User: What is the target?

Model: It is a bacterial protein of the nuclear transport factor 2 family, possibly a single domain of it. The binder is a nanobody.

User: Here are the sequences, each numbered sequentially, with no antibody numbering scheme.

Target: MGLDEQVRRVADELEIRNLLARLAQMADDGDLNEYVQLFTEDGSWQGPDGGVRRGRADLLAGAQERRASGIQGPNTNTRHVVTTTVIQLAGDTATGRTYYHYYGNTQGVPEQRTMGVYEDEFRRTAQGWKMARRVIQGPPPP

Starting nanobody: QVQLVETGGGLVQPGGSLRLSCTASGFTFSSYAMTWYRQAPGKQRELVAVIWQSGSDINYTDSVRGRFTISRDNTKNMVYLQMNSLKPEDTAVYYCNVFGFPSWGQGTQVTVSS

In silico complex, binder last:
């Protein structure tokens, strides 16, 4: 494997890790119109309840519902923290498995409300790496 | 095994009230956030309310805020949904669930009709 290929793989992994961070920060604090642009046009999102959103318009509607309920968003006293992540590159696609934490009471002593796993698929586009498919797995049953 | 049994549905006139109950068993109830969802005919299931583990933190979908009240009793393993000022658009099957759990019970039918 040549040096140029090695540099590309490093750059790709860094870009995808930044994308993961941006997705969390945008969902919590950002403009939801910008949030959905982090997905491919045909991107999909499946919540821990099994509900599925497909395409940017549907993704936007889902994110707006979560903001309106106060589960996430500015001034909700909540935060998503993405952490332990494994990424596997395959040319113009990639997969990721990420552990996340979700906290409430973040202006005081933060309280963990839940944790889970993102099972992610990414695609390289003309505008860079984007989320193509996210499946959220909540905590396992007791 | 997680078991959730919803009760309290029925037929009610617009402007009326109903109280739904959910009996939980098979898990450490106080360790989990609990939800109510609803599904109207031809629509996807939607979140109605979330009540977090202690019962002091609550979230509602916009369409029910101010009309519905979720509560929980961690000593009885119960979740409740008090529904006031009911509207025809509240007609749905209502489901109780653990937050983030993808399996669903039978639910309880609420019909708001004049």
């Amino acid at each position: 494997m040549g040096l140029d290929e090695q540099v590309r793989r490093v750059a790709d992994e860094l870009e995808i890790r930044n994308l993961l961070a941006r997705l969390a920060q945008m969902a919590d604090d950002g403009d939801l119109n910008e949030y959905v642009q982090l997905f491919t046009e045909d991107g999909s999102w499946q919540g821990p309840d099994g509900g599925v959103r497909r395409g940017r318009a549907d993704l936007l509607a889902g994110a707006q519902e979560r903001r309106a309920s106060g589960i996430q968003g500015p001034n909700t006293n909540t935060r998503h923290v993405v952490t332990t992540t494994v990424i596997q590159l395959a040319g113009d696609t990639a997969t990721g498995r990420t552990y996340y934490h979700y906290y409430g009471n973040t202006q005081g002593v933060p309280e963990q409300r839940t944790m889970g796993v993102y099972e992610d698929e990414f695609r390289r586009t003309a505008q860079g790496w984007k989320m193509a498919r996210r499946v959220i797995q909540g905590p396992p049953p007791p | 095994q997680v078991q959730l049994v919803e009760t309290g549905g029925g037929l009610v006139q617009p402007g009326g009230s109903l109280r739904l109950s959910c009996t939980a068993s098979g898990f450490t109830f106080s360790s989990y956030a609990m939800t109510w969802y609803r599904q109207a005919p031809g629509k996807q299931r939607e979140l109605v309310a979330v009540i977090w583990q202690s019962g002091s933190d609550i979230n509602y979908t916009d369409s029910v805020r101010g009309r519905f009240t979720i509560s929980r009793d961690n000593t009885k393993n119960m979740v409740y949904l008090q529904m006031n000022s009911l509207k025809p658009e509240d007609t749905a099957v209502y489901y109780c669930n653990v937050f983030g759990f993808p399996s669903w019970g039978q639910g309880t039918q609420v019909t708001v009709s004049s």

Where is the site?

Model: On the target, it spans the Pro48–Asp49 loop, a helix-to-loop stretch from Ala68 to Ile71, strand residues including Tyr102, Glu111 and Arg113, and a proline-rich tail ending at Pro142. All structures and outcomes here are computed predictions, not laboratory measurements.

User: Each step mutates the baseline, the best nanobody so far. What happens with D57N and P102F?

Model: The pair is predicted to be very harmful, leaving no reliable pose. In the binder's CDR2, Asp57 forms a salt bridge with the target's Arg113, despite lying near the like-charged Glu111. In CDR3, Pro102 only grazes the target's Pro48 and Asp49. Either the lost charge or the added bulk could be responsible.

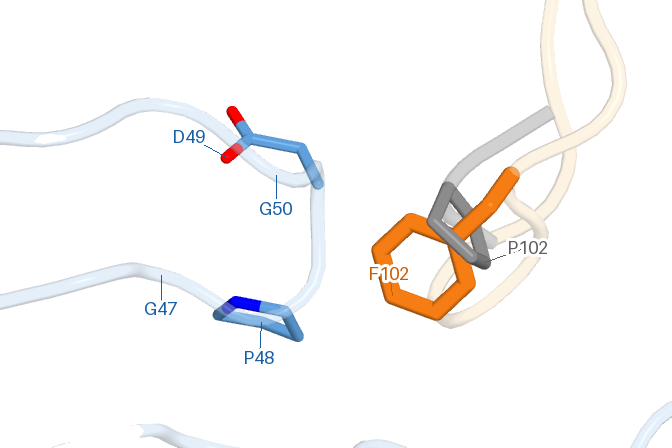
P102F near target Pro48 and Asp49, overlaid on the baseline pose, with the old side chain gray, the new one orange and target residues blue. Throughout, dashed lines are the polar contacts of just the one model drawn; the description keeps to bonds found in a majority of the models.

User: What about N59A?

Model: Computed binding goes down sharply, and the model cannot place the nanobody with confidence. Asn59, in CDR2, hydrogen-bonds to the backbone of target Ser69 and Gly70 and rests against Ser69 and Ile71. Alanine has no amide to make those bonds, which probably explains the loss.

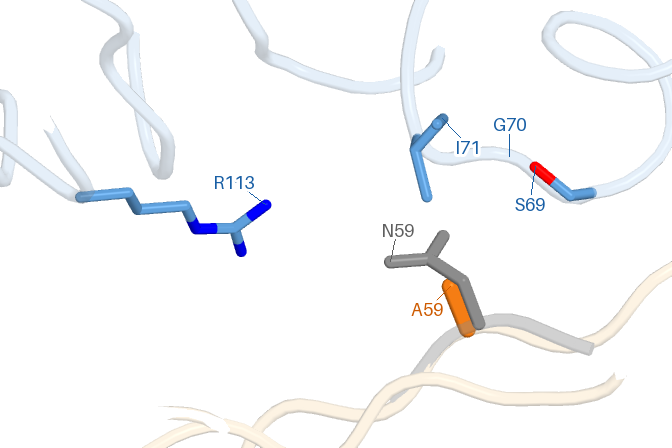
N59A beside target Ser69, Gly70 and Ile71.

User: And G100L with P102I?

Model: Together they are predicted to be harmful. In CDR3, Leu100 leans on target Pro48 and Asp49, which glycine only brushed, while Ile102 makes no lasting contact. The pose shifts: the binder's Tyr37 loses Asp49, and Asn59 loses its bond to Ser69. New hydrogen bonds from binder Ser54 and Ser56 to Glu111, and Tyr32 packing against Pro141, apparently fail to compensate.

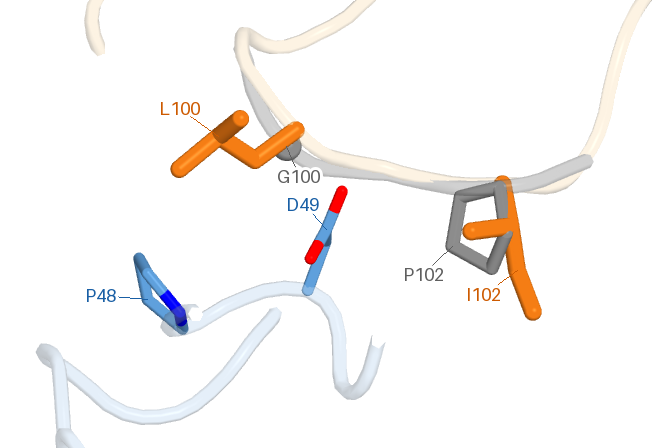
G100L and P102I near target Pro48 and Asp49, with the baseline overlaid on the new pose.

User: How does W52D fare?

Model: It is predicted to be severely harmful, with no dependable pose. Trp52, in CDR2, lies against target Tyr102 and Arg113. Aspartate could in principle pair with arginine, but this spot seems to need the broad surface of an aromatic ring.

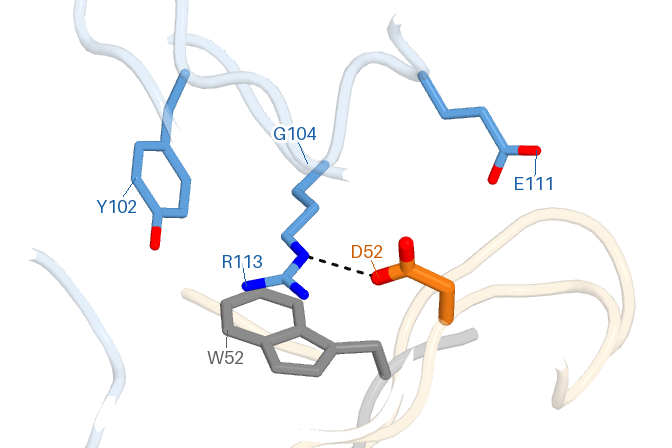
W52D near target Tyr102, Glu111 and Arg113.

User: What does G100W do?

Model: Computed binding goes down. Tryptophan turns glycine's faint touch on target Pro48 and Asp49 into real packing, but the binder's Tyr37 again loses its hydrogen bond and packing with Asp49, and Asn59 its bond to Ser69. The same losses accompany leucine, suggesting that bulk here displaces more useful contacts.

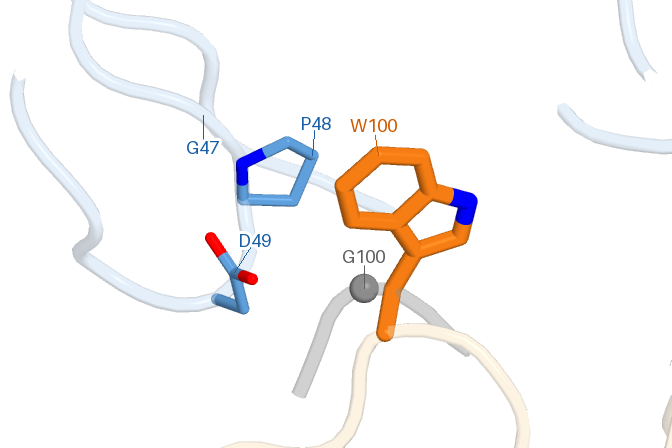
G100W beside target Pro48 and Asp49.

User: Suppose we combine Q53Y and N59F.

Model: Computed binding goes down steeply, and no clear pose emerges. Gln53, in CDR2, hydrogen-bonds to the backbone of target Arg113, as Asn59 does at Ser69 and Gly70. Both amides give way to large rings, probably poor substitutes against polar backbone, though their effects cannot be separated.

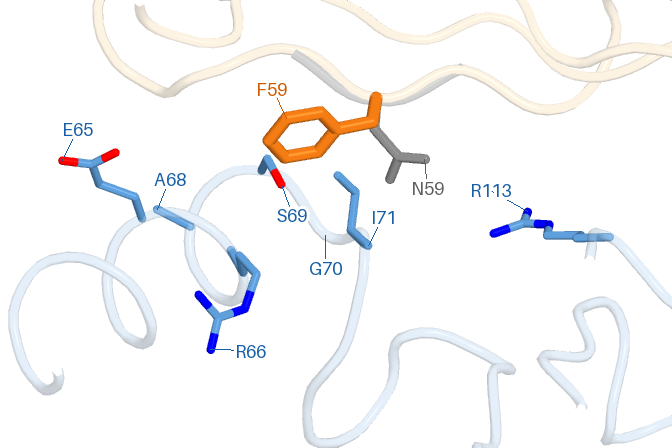
N59F near target Ser69, Gly70 and Ile71, overlaid on the baseline pose.

User: What about F27V, in CDR1?

Model: This mutation is predicted to be harmful. Phe27 sits against target Pro142, whereas valine keeps no steady contact. The binder's Val2 and Tyr32 also leave Pro142, although Tyr32 picks up Pro139 and framework Gln44 hydrogen-bonds to target Arg53. Aromatic rings stack well on proline, and valine is probably too short to substitute.

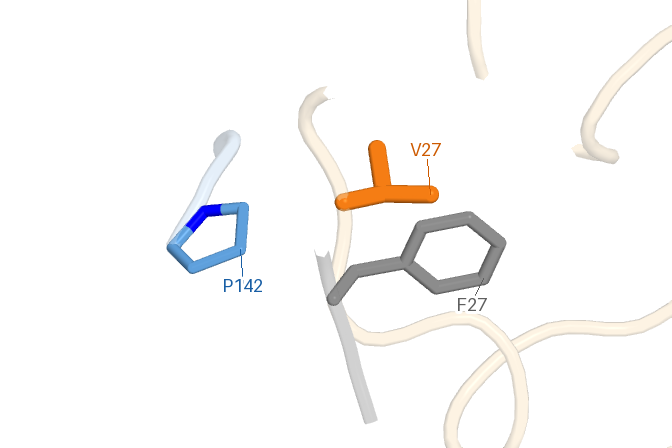
F27V and target Pro142.

User: And F27D?

Model: Computed binding goes down here too. Aspartate likewise loses the contact with target Pro142, and the binder's Glu46 comes near target Glu65, a potentially repulsive pairing. With both a hydrophobic and a charged replacement faring worse, the missing ring is the likely common cause.

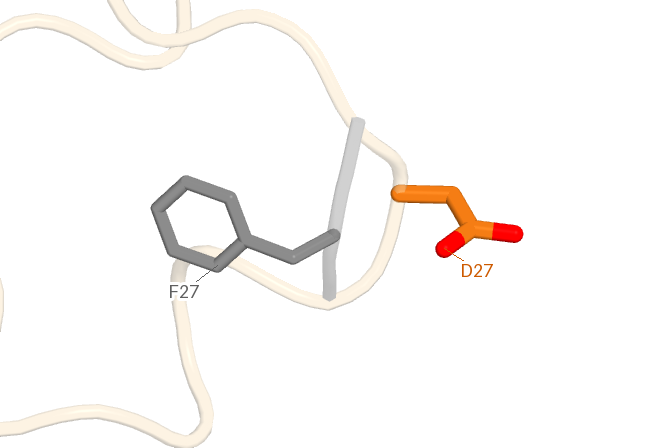
F27D, with the baseline overlaid on the new pose and no target residue close enough to draw.

User: What comes of N59E plus G100S?

Model: The combination is predicted to be highly harmful, and the pose becomes uncertain. Glutamate is longer than Asn59 and cannot normally donate hydrogen bonds to the target backbone at Ser69 and Gly70. Serine adds a small side chain where Gly100 skims the target's Asp49 loop, but its share is unknown.

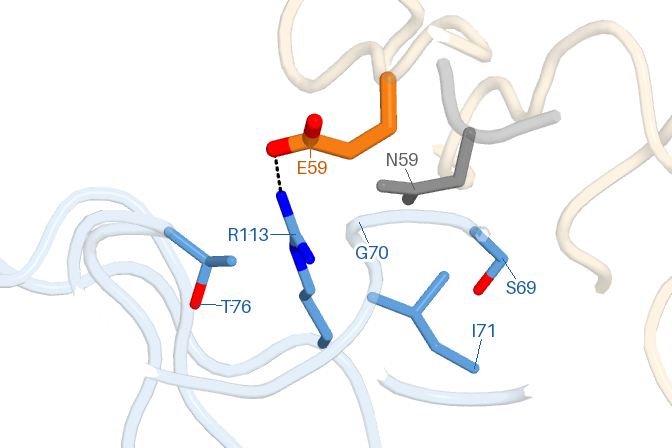
N59E near target Ser69, Gly70 and Ile71.

User: How about V50I with N59D?

Model: Computed binding goes down a long way, without a trustworthy pose. Val50, in CDR2, has only glancing contact with target Ile71. Aspartate keeps the shape of Asn59 but trades its hydrogen-bond donor for a negative charge. That may suit the target backbone poorly, though crowding by isoleucine remains possible.

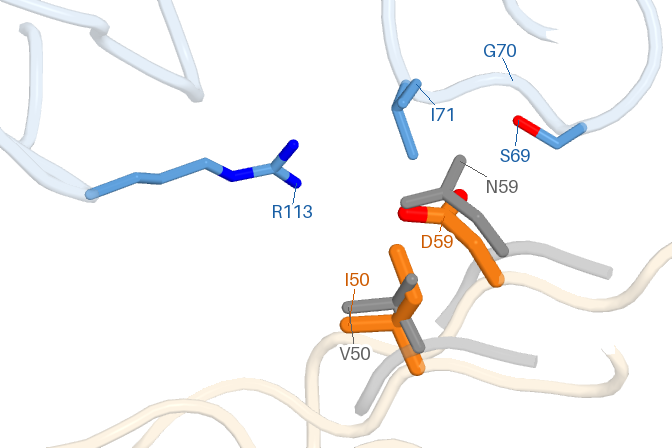
V50I and N59D near target Ser69, Gly70 and Ile71.

User: What if D57A accompanies N59L?

Model: That is predicted to be very harmful, with no settled placement. Alanine cannot form Asp57's salt bridge to target Arg113. Leucine is close to asparagine in size but cannot hydrogen-bond to Ser69 or Gly70. Either loss might be enough.

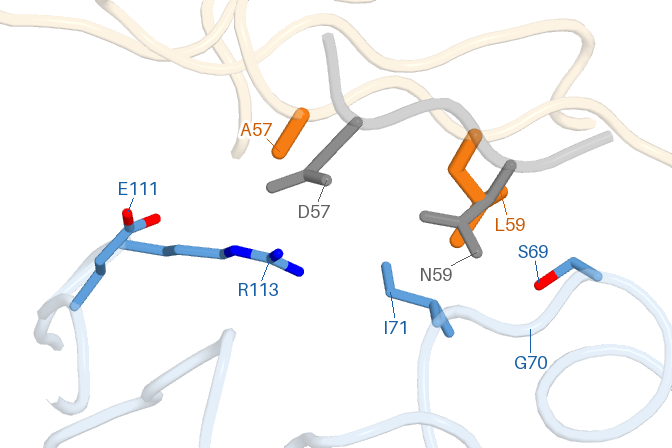
D57A and N59L near target Ser69, Gly70, Glu111 and Arg113.

User: And D57Y with N59S?

Model: Computed binding again goes down sharply, and no convincing pose remains. Both new residues carry hydroxyls, but tyrosine lacks the charge to pair with target Arg113, and serine may be too short to reproduce Asn59's backbone bonds. Simply staying polar appears insufficient for this pair.

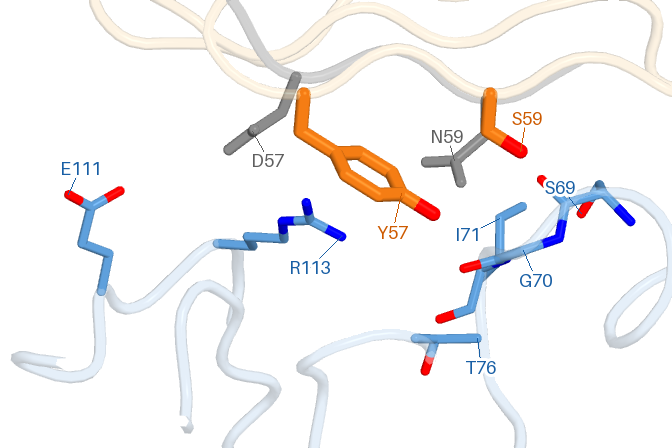
D57Y and N59S near target Ser69, Gly70, Glu111 and Arg113, overlaid on the baseline pose.

User: What do W52F and F99L do?

Model: They are predicted to be strongly harmful, leaving the pose unresolved. Phenylalanine offers less surface than Trp52 for target Tyr102 and Arg113. Phe99, in CDR3, only brushes target Thr114, but it might support its own loop, so the smaller ring at 52 cannot take all the blame.

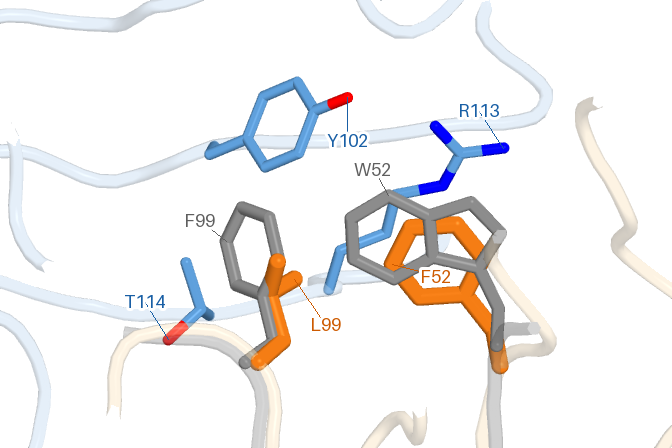
W52F and F99L near target Tyr102, Arg113 and Thr114.

User: What about Y32R with N59L?

Model: Computed binding goes down heavily, and the model finds no firm pose. Tyr32, in CDR1, rests on target Pro142, and arginine replaces its ring with a flexible, charged chain. Leucine again removes the amide that bonds to target Ser69 and Gly70, so the cost of Y32R itself is unclear.

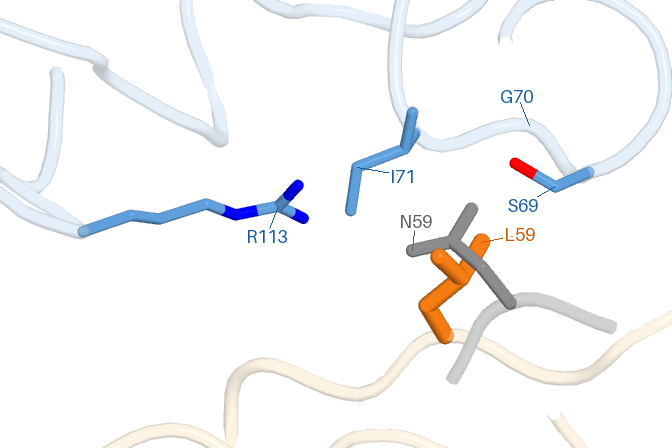
N59L beside target Ser69, Gly70 and Ile71.

User: How does S54N fare?

Model: It is predicted to be helpful and joins the baseline. Ser54, in CDR2, has no consistent target contact, while asparagine just reaches target Glu111. A longer polar side chain could suit that acidic neighbor, but so light a contact does not fully explain the gain.

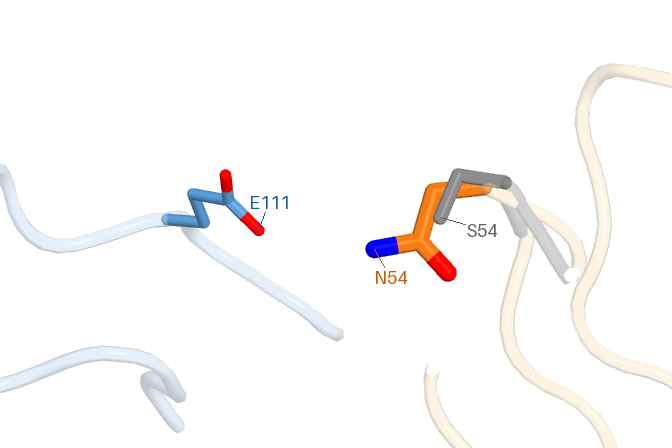
S54N near target Glu111.

User: What happens with Y32G and Q53L?

Model: Relative to the baseline, now carrying Asn54, computed binding goes down greatly, with no credible pose. Glycine removes the ring resting on target Pro142, and leucine cannot make Gln53's hydrogen bond to the Arg113 backbone. Either or both could matter.

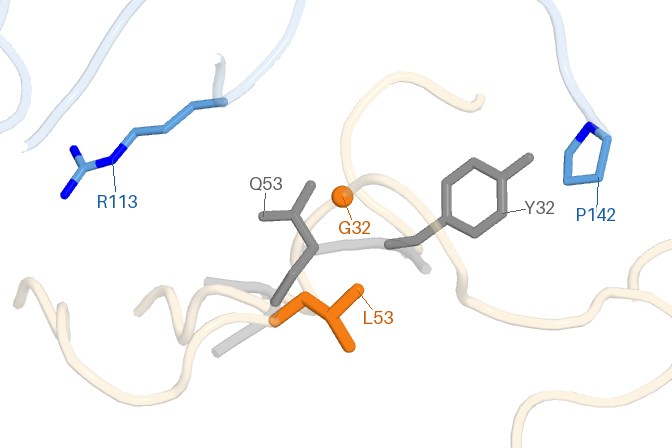
Y32G and Q53L near target Pro142 and Arg113, overlaid on the baseline pose.

User: And F101P?

Model: The mutation is predicted to be very harmful, and the nanobody has no well-defined placement. Phe101, in CDR3, packs against target Pro141. Proline removes that aromatic surface and restricts the binder's backbone, so it may also distort the loop.

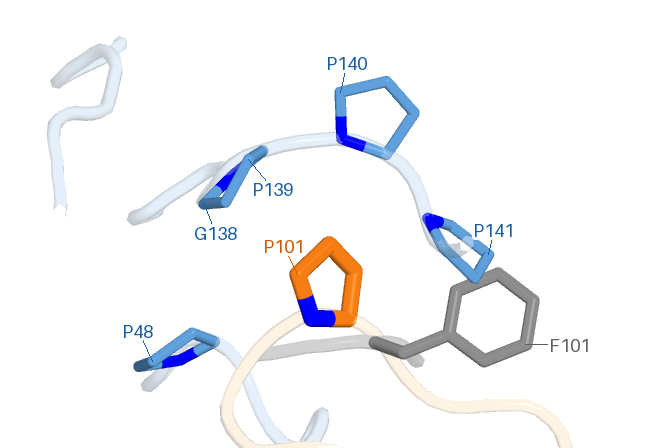
F101P near the target's tail, Gly138 to Pro141.

User: What about G55P with F101W?

Model: Computed binding goes up, and both mutations enter the baseline. Trp101 keeps phenylalanine's packing on target Pro141, extends it to Pro142 and hydrogen-bonds to the Pro139 backbone, presumably through its ring NH. Position 55, in CDR2, makes no steady contact as glycine or proline. The new contacts point toward tryptophan, but proline may help by stiffening its loop, and neither is tested alone.

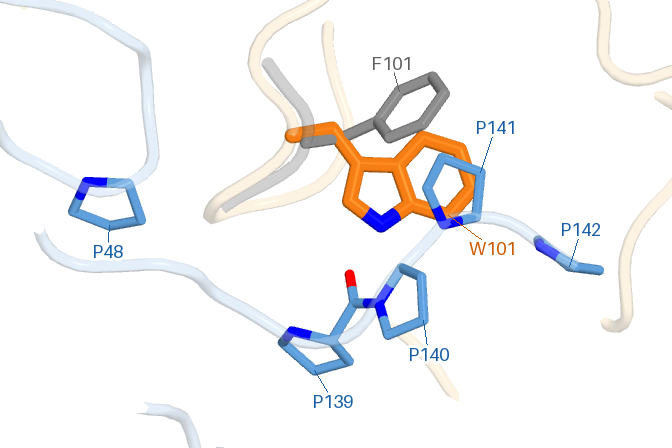
F101W beside target Pro139, Pro141 and Pro142.

User: Which design comes out best overall?

Model: The one carrying S54N, G55P and F101W. Its predicted binding is far better than the starting nanobody's, though confidence in the interface is only moderate.

Final nanobody: QVQLVETGGGLVQPGGSLRLSCTASGFTFSSYAMTWYRQAPGKQRELVAVIWQNPSDINYTDSVRGRFTISRDNTKNMVYLQMNSLKPEDTAVYYCNVFGWPSWGQGTQVTVSS

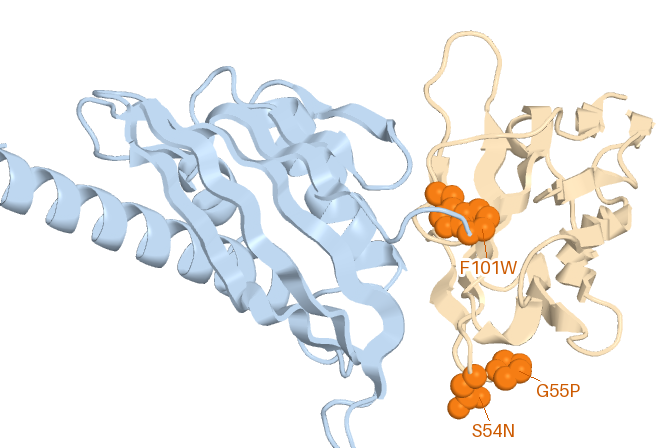
The final complex, with the target pale blue, the binder pale orange and side chains that differ from the start as orange spheres.

User: So what does this target want from a binder?

Model: The predictions favor aromatic rings against the target's proline tail: Phe27 on Pro142, and tryptophan at 101, which can both pack and hydrogen-bond. In CDR2, they favor Trp52 against target Tyr102 and Arg113, Asn59 bonding to the Ser69–Gly70 backbone, and Asn54 near Glu111.

The best design also keeps Gln53 and Asp57 on target Arg113, though neither is mutated alone, and Pro55 is at least tolerated. From the framework, Tyr37 holds target Asp49, while Asp62 and Arg65 meet Ala68.

The predictions argue against losing the rings at binder positions 27, 52 and 101, and against replacing Asn59, since every variant without it does far worse. They also favor keeping glycine at 100, where added bulk appears to gain packing at the expense of existing hydrogen bonds.